# A nanobody against a DegP-like PDZ domain

The target was the PDZ domain of a probable periplasmic DegP-like serine endoprotease from Buchnera aphidicola subsp. Baizongia pistaciae, and the binder was a 121-residue nanobody. Every structure here was modelled, and every binding outcome was predicted from those models rather than measured.

Target sequence: ILEYGQVKQNELGIVGMELNSDLAKVLKINVHRGAFISQVLSKSPADVSGIKPGDVIILLNRKPIASFATLRAEIASFPIKTKIELGILRNK

Starting nanobody: QVQLVESGGGLVQAGGSLRLSCAASGFTFSNSFMHWYRQAPGKEREWVAAINAGEDFIHYADSVKGRFTISRDNAKNTVYLQMNSLKPEDTAVYYCNVQFPFGYDDGGDYWGQGTQVTVSA

In silico complex, binder last:
């Protein structure tokens, strides 16, 4: 239930961590910072929007993000049901 | 208490195979993002492979791609690294690592104590 049935309002349903340089290198991503997505909760806003594990979020509302921690904090500060735009990098 | 215990290391000739295991306890293994790293003497620690909880994100360093396979058994709380076609340059201490997402265990990461792999020419 906690994994799935309780998501904070404004939460995207992503499980993420800091992008590290080793993963960035392997994924052939030219950025050094970003939010690496390790898991997407089923039927969450992120899932419905097509976000996949392995995606790296680099922009929030067209502004660069420095880290997953920063992304998480900014999203938590938005009003309920705020629409947001994410810039992502995806490698196959 | 989070614990990661690596095993399966040893001495092997070039071209041989070893299977490393990492037994995990003290956390919900089925939600974890697991990594293998290695550190050769006098070198920086090198990322080797990763596998997510859903097993739908699995990646390898270029130096081991095609030779190493990461896998997990959630029923046994264990992650594995199958190492084939070993080369002397694979000689290192191999570490298991779990990185928790933010909101779980405060986003910390944890390391095992490592298992030595030595590949002789």

Numbering runs sequentially along each chain, without an antibody numbering scheme. All swaps were in the nanobody.

The starting design sat across a largely hydrophobic surface. In CDR1, Phe33 rested on target Met17, Leu23, Phe36 and Ser38, while framework Trp47 lay against the target helix bearing Asp22, Leu23 and Val26. In CDR2, Asn52 hydrogen-bonded to the backbone of target Ser38, Phe57 covered target Leu27, Phe36, Pro53 and Gly54, and His59 also met that leucine. In CDR3, Gln99 leaned on target Met17, Pro101 on target Val15, and Phe102 on target Glu18, Phe68, Ala69 and Arg72. This design served as the current lead at the outset.

## The aromatic contacts

The first variant combined Asn31Phe, Phe33Val and Phe102Trp, and predicted binding was reduced. It could not be placed confidently on the target, so only the old contacts offered clues. Valine may have covered too little of the patch around target Met17, or tryptophan may have crowded target Phe68 and Arg72.

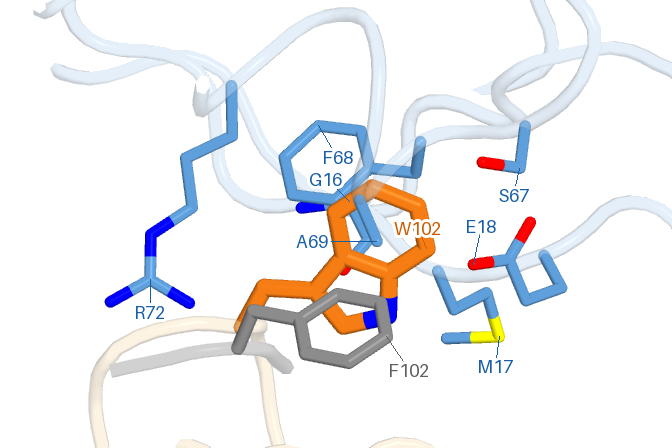
Phe102Trp overlaid on the earlier pose near target Phe68 and Arg72, with the old side chain gray, the new one orange and target residues blue. Dashes in these pictures mark polar contacts in a single prediction; the text goes by what most predictions agree on, which may be fewer bonds.

Asn31Lys, His35Leu, Phe57Trp and Gln99Phe together also reduced predicted binding. Asn31 and His35 had only grazed the target, whereas Phe57 and Gln99 had made substantial contact. With no dependable pose and several simultaneous changes, no single swap could be blamed.

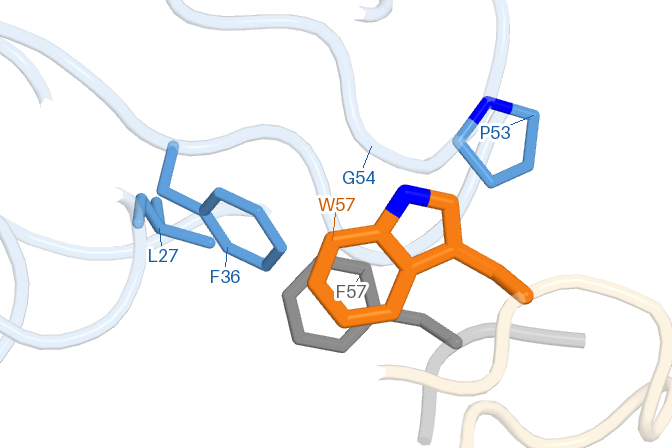
Phe57Trp beside target Leu27, Phe36, Pro53 and Gly54.

With Phe57Ser, Pro101Lys, Phe102Ser and Gly103Lys, predicted binding fell, and the placement was uncertain. The serines removed rings that had covered nonpolar target surface. The lysines brought positive charge to positions near target Val15 and Arg72, plausibly a poor match for either neighbour.

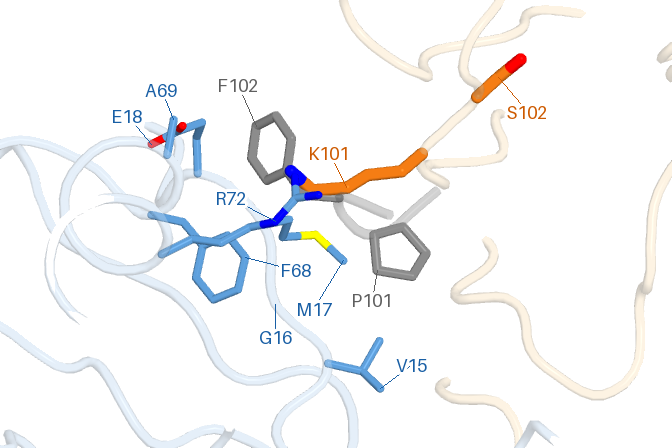
Phe102Ser and Pro101Lys overlaid on the earlier pose near target Val15, Phe68 and Arg72.

Pairing Phe33His with Asn52Tyr lowered predicted binding and left no reliable pose. Histidine offered a more polar ring to target Met17, Leu23 and Phe36. Tyrosine replaced the short amide that had reached the backbone of target Ser38, and probably could not reproduce that hydrogen bond.

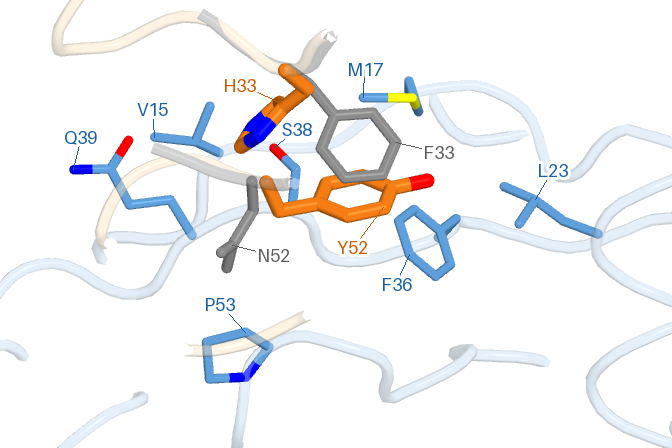
Phe33His and Asn52Tyr overlaid on the earlier pose near target Met17, Phe36 and Ser38.

## CDR3 and the surface around target Met17

Asp106Gly and Asp109Asn removed negative charges from CDR3, and predicted binding was reduced. Neither aspartate had touched the target consistently, so the contacts did not explain the result or the uncertain pose. An effect on the loop's own shape was one possibility.

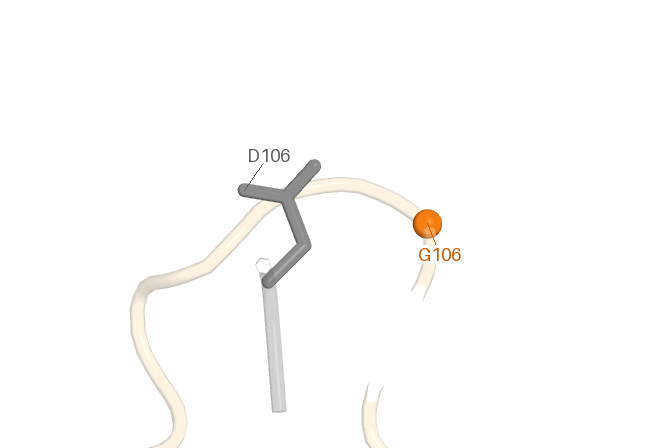
Asp106Gly overlaid on the earlier pose, with no target residue close enough to be drawn.

A variant carrying Phe33His, Ala53Tyr, Asp56Ile and Gln99Tyr showed reduced predicted binding and no settled placement. Ala53 and Asp56 had been at the fringe, near target Gln39 and Pro53 respectively. The other swaps both altered side chains resting on target Met17, and may have disturbed the fit around it.

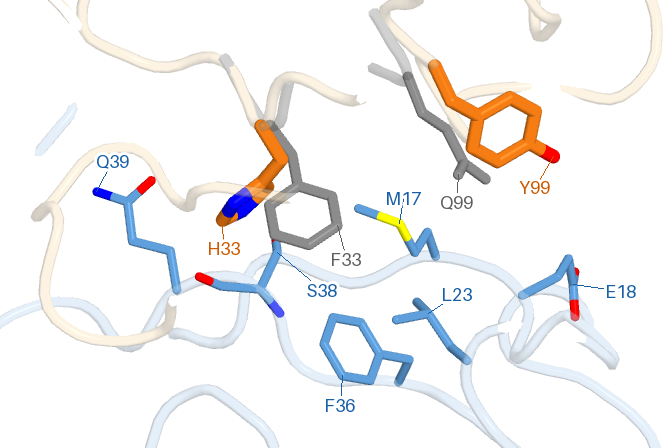
Phe33His and Gln99Tyr overlaid on the earlier pose near target Met17, Glu18 and Leu23.

Gln99Tyr with Pro101Trp reduced predicted binding as well. The original residues had lain against target Val15 and Met17, on a strand that may have left little room for big rings. Losing proline could also have loosened CDR3, though no trustworthy pose emerged to check either idea.

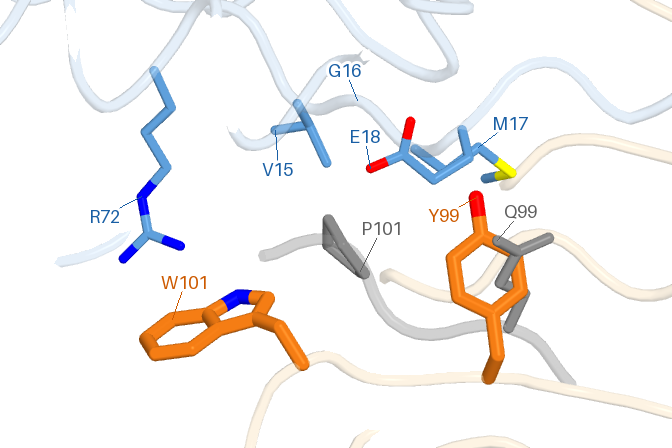
Pro101Trp and Gln99Tyr overlaid on the earlier pose near target Val15, Gly16 and Met17.

After Phe33Leu, Asp56Tyr and Phe57Leu, predicted binding declined and the pose was unresolved. The leucines kept hydrophobic character while giving up the rings on either side of target Phe36. The broad patch beneath position 57 may have needed a flat side chain, but the swaps were not tested separately.

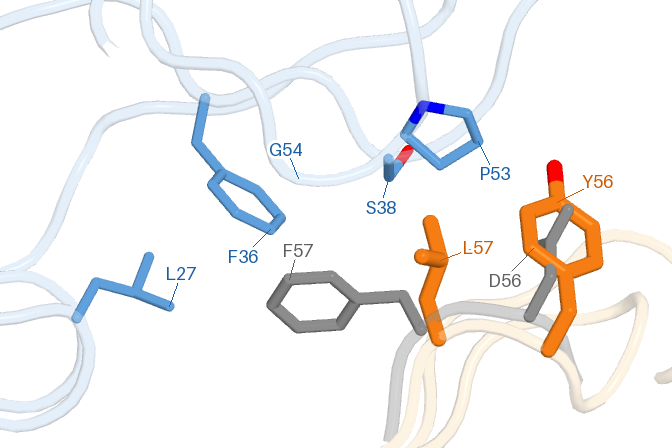
Phe57Leu and Asp56Tyr overlaid on the earlier pose near target Leu27, Phe36 and Pro53.

## The Gln39 edge and the outer patches

Asn31Ser and Ala53Gly shortened two side chains, and predicted binding was reduced. Both originals had merely brushed target Gln39, and the variant lacked a convincing pose. Such light contacts gave no clear explanation.

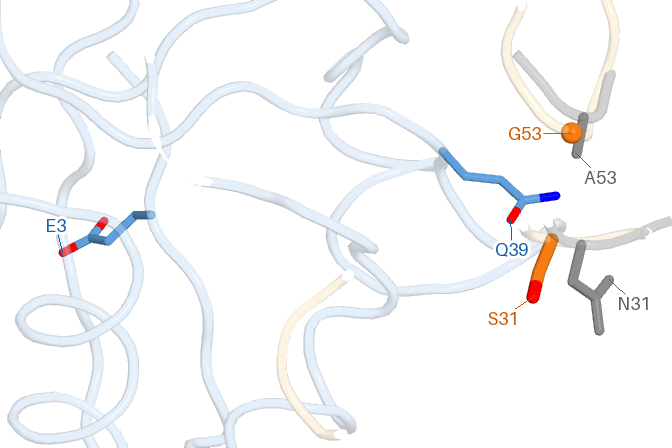
Asn31Ser and Ala53Gly near target Glu3 and Gln39.

For Gln99Phe with Gly103Trp, predicted binding dropped, again without a secure placement. Gly103 had been just within reach of target Arg72. Tryptophan added considerable bulk there, while phenylalanine removed the polar amide beside target Met17, and either could have upset how CDR3 sat.

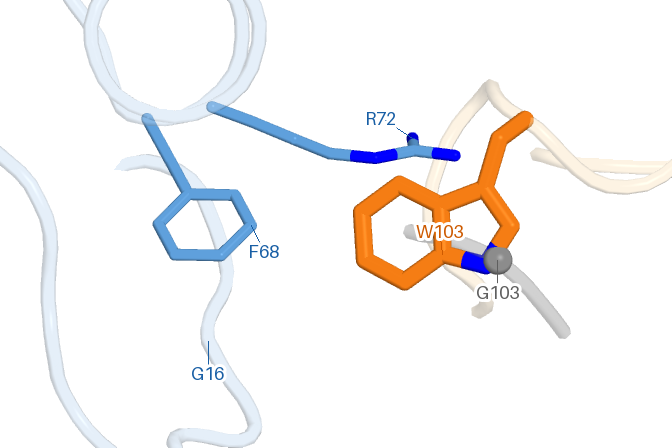
Gly103Trp overlaid on the earlier pose near target Gly16, Phe68 and Arg72.

The combination of Asn31His and Phe57Asn reduced predicted binding and gave an ambiguous pose. Position 31 had contributed little contact, making Phe57Asn the likelier cause. A small polar amide seemed a poor substitute for a ring spread over target Leu27, Phe36 and Pro53.

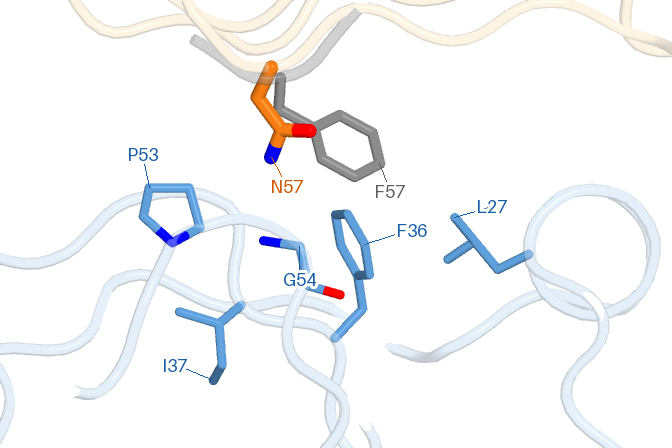
Phe57Asn overlaid on the earlier pose near target Leu27, Phe36, Pro53 and Gly54.

Asp56Glu, Phe57Ile and Phe102Tyr came next, and predicted binding was reduced. Glutamate kept the charge near target Pro53, and tyrosine kept a ring for target Phe68. Isoleucine changed shape the most, suggesting again that position 57 needed an aromatic face, although the doubtful pose left this unconfirmed.

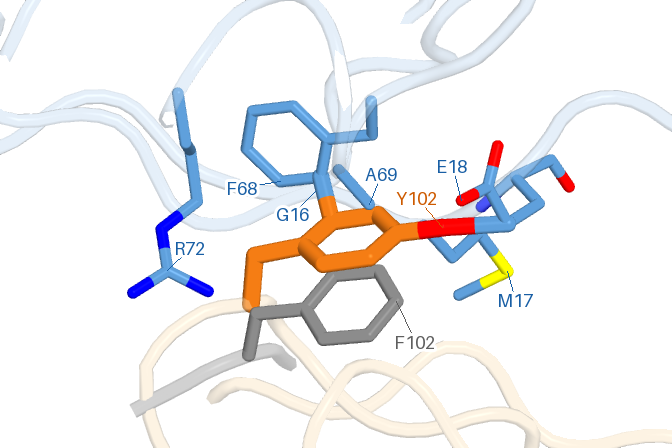
Phe102Tyr beside target Glu18, Phe68, Ala69 and Arg72.

Asn31Ile with Ala53Gly improved predicted binding, and this variant became the current lead. Both positions still only skimmed target Gln39, but neighbouring binder Ser30 gained a backbone hydrogen bond to it. The earlier Asn31Ser variant had also carried Gly53, so isoleucine in place of serine accounted for the difference between them. Its branched, nonpolar side chain may have helped CDR1 settle against the target.

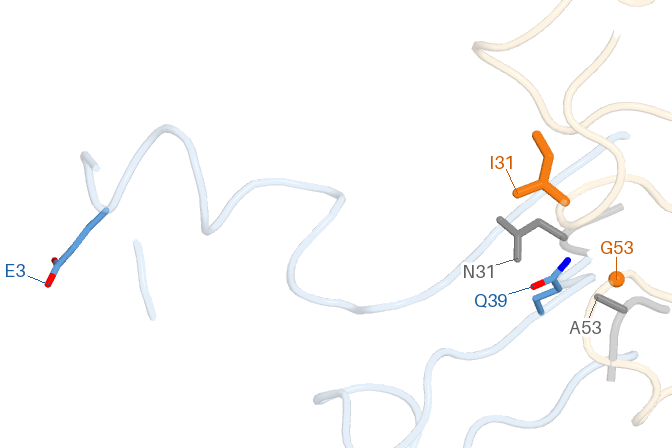
Asn31Ile and Ala53Gly near target Glu3 and Gln39.

## The Met17 patch and its rim

When Ile31His, Phe33Ile, Asp56Leu and Gln99Asn were made in the current lead, predicted binding was greatly reduced and no credible pose remained. The variant gave up the new isoleucine and reshaped the contact with target Met17, Leu23 and Phe36. In the current lead, Gln99 also hydrogen-bonded to the backbone of target Glu18, which the shorter asparagine may have been unable to reach.

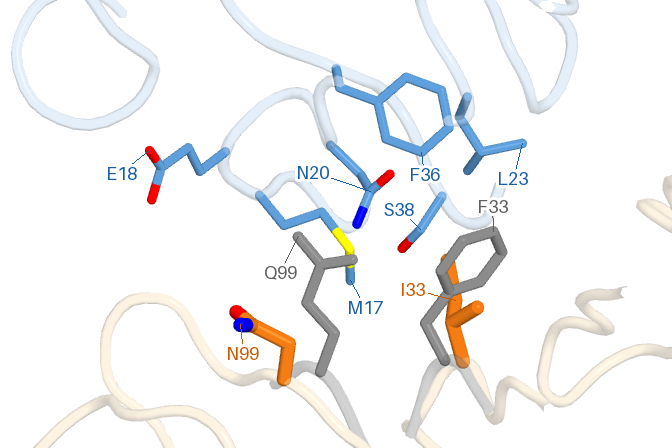
Phe33Ile and Gln99Asn overlaid on the earlier pose near target Met17, Glu18 and Phe36.

With Phe33Leu, Glu55Ser, Phe57Trp and Phe102Tyr, predicted binding improved, and all were carried forward. Leu33 retained target Met17 but drew away from Leu23 and Phe36. Trp57 covered target Leu27, Phe36, Pro53 and Gly54, though it no longer met Leu23 as Phe57 had in the preceding lead. Ser55, like the glutamate, made no lasting contact.

Tyr102 kept a backbone-to-backbone hydrogen bond with target Gly16. It shifted its packing from target Met17 and Glu18 toward Ala69 and Arg72, staying on Phe68 but losing a backbone hydrogen bond to the arginine. Binder Asp62 gained a salt bridge with target Lys28, while the Ser30 and Gln99 hydrogen bonds and Pro101's contact with target Met17 disappeared. Leu33, Trp57 and Tyr102 had each appeared in a poorer variant, so their value apparently depended on the surrounding residues.

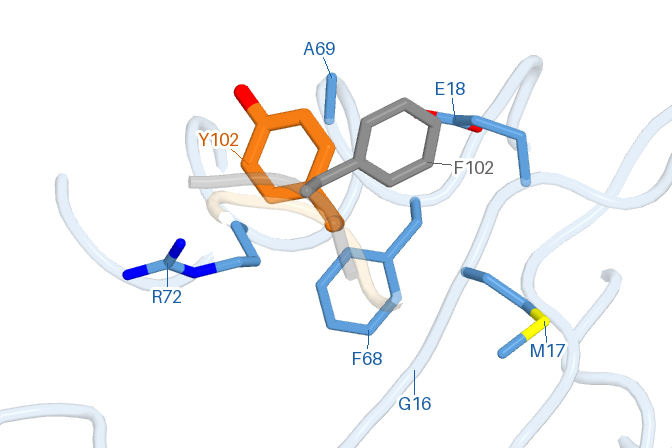
Phe102Tyr beside target Gly16, Phe68, Ala69 and Arg72.

Phe100Leu and Gly103Ser improved predicted binding, giving a new current lead. Leu100 touched target Met17 as lightly as phenylalanine had, and Ser103 just reached target Arg72. The clearer changes lay elsewhere: Leu33 met target Phe36, binder Tyr37 rested against target Asp22, and Gln99 recovered its hydrogen bond to the backbone of target Glu18. The pair may therefore have acted by adjusting how CDR3 sat.

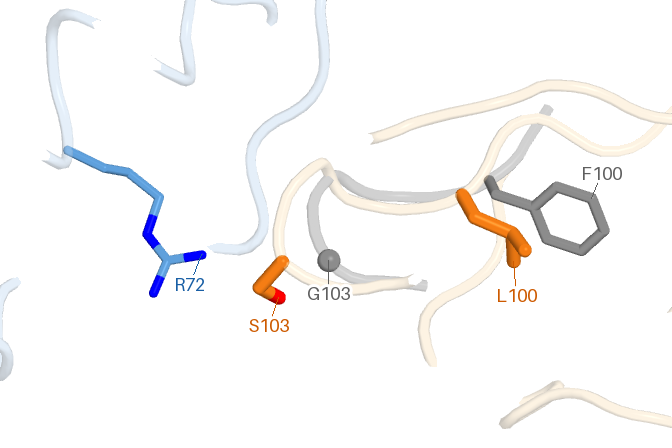
Gly103Ser and Phe100Leu, with target Arg72 drawn.

In the variant with Gly54Asn, His59Lys and Ser103Arg, predicted binding was improved, and the swaps were kept. Asn54 stayed at the margin near target Gln39. Lys59 lost the histidine's contact with target Val26, and Arg103 had no consistent partner. Tyr37 lost its packing and hydrogen bond with target Asp22, and Trp57 lost a contact with target Val26. Binder Asp109 also came near target Asp22, a pairing of like charges. These contacts did not explain the gain.

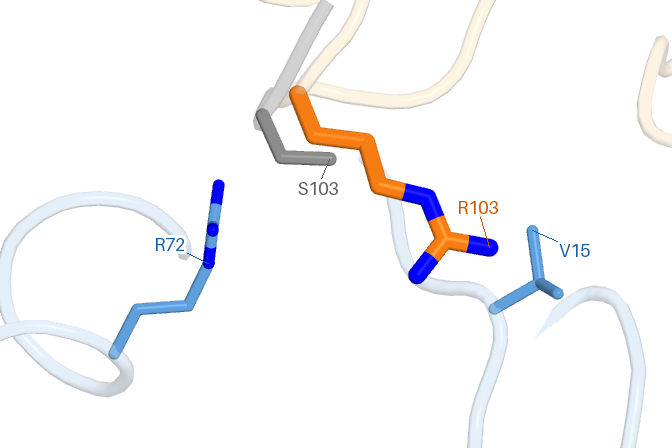
Ser103Arg, with target Val15 and Arg72 drawn.

## The whole interface

That last variant was the best overall, with greatly improved predicted binding over the start and a confidently modelled interface. It carried Asn31Ile, Phe33Leu, Ala53Gly, Gly54Asn, Glu55Ser, Phe57Trp, His59Lys, Phe100Leu, Phe102Tyr and Gly103Arg.

Final nanobody: QVQLVESGGGLVQAGGSLRLSCAASGFTFSISLMHWYRQAPGKEREWVAAINGNSDWIKYADSVKGRFTISRDNAKNTVYLQMNSLKPEDTAVYYCNVQLPYRYDDGGDYWGQGTQVTVSA

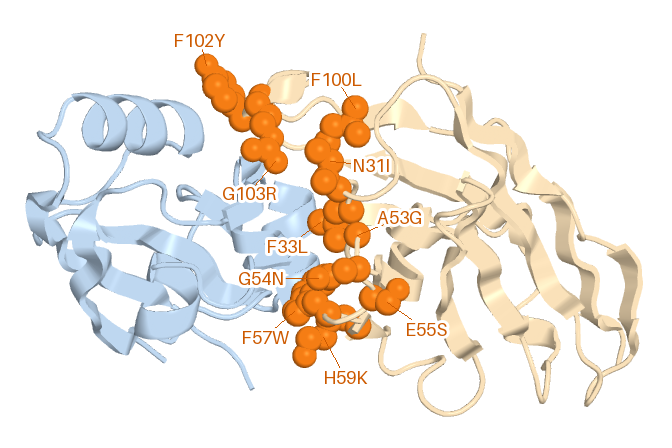
The whole final complex, with the target pale blue, the binder pale orange and side chains that differ from the start as orange spheres.

The predictions favored nonpolar cover for the target's strands and adjoining helix. In the final model, Ile31 lay on target Val15, Pro101 on target Val15 and Met17, Leu33 on target Met17, Leu23 and Phe36, and Trp47 on target Val26. Aromatic rings flanked this centre: Trp57 over target Leu27, Phe36, Pro53 and Gly54, and Tyr102 against target Phe68 and Arg72.

The favored polar residues had specific partners. The amides of Asn52 and Gln99 reached the backbone of target Ser38 and Glu18 respectively, and Asp62 paired with target Lys28. The closeness of Asp109 to target Asp22 remained a possible liability, though the only variant that removed this charge had fared worse.

The predictions argued against non-aromatic residues at binder position 57, histidine or beta-branched residues at 33, large rings at 99 and 101, and replacing Asn52 or Asp56. Because every variant changed several residues, those cautions remained inferences. Overall, the models favored a closely fitted hydrophobic centre, held between aromatic side chains and positioned by amides reaching the target's backbone.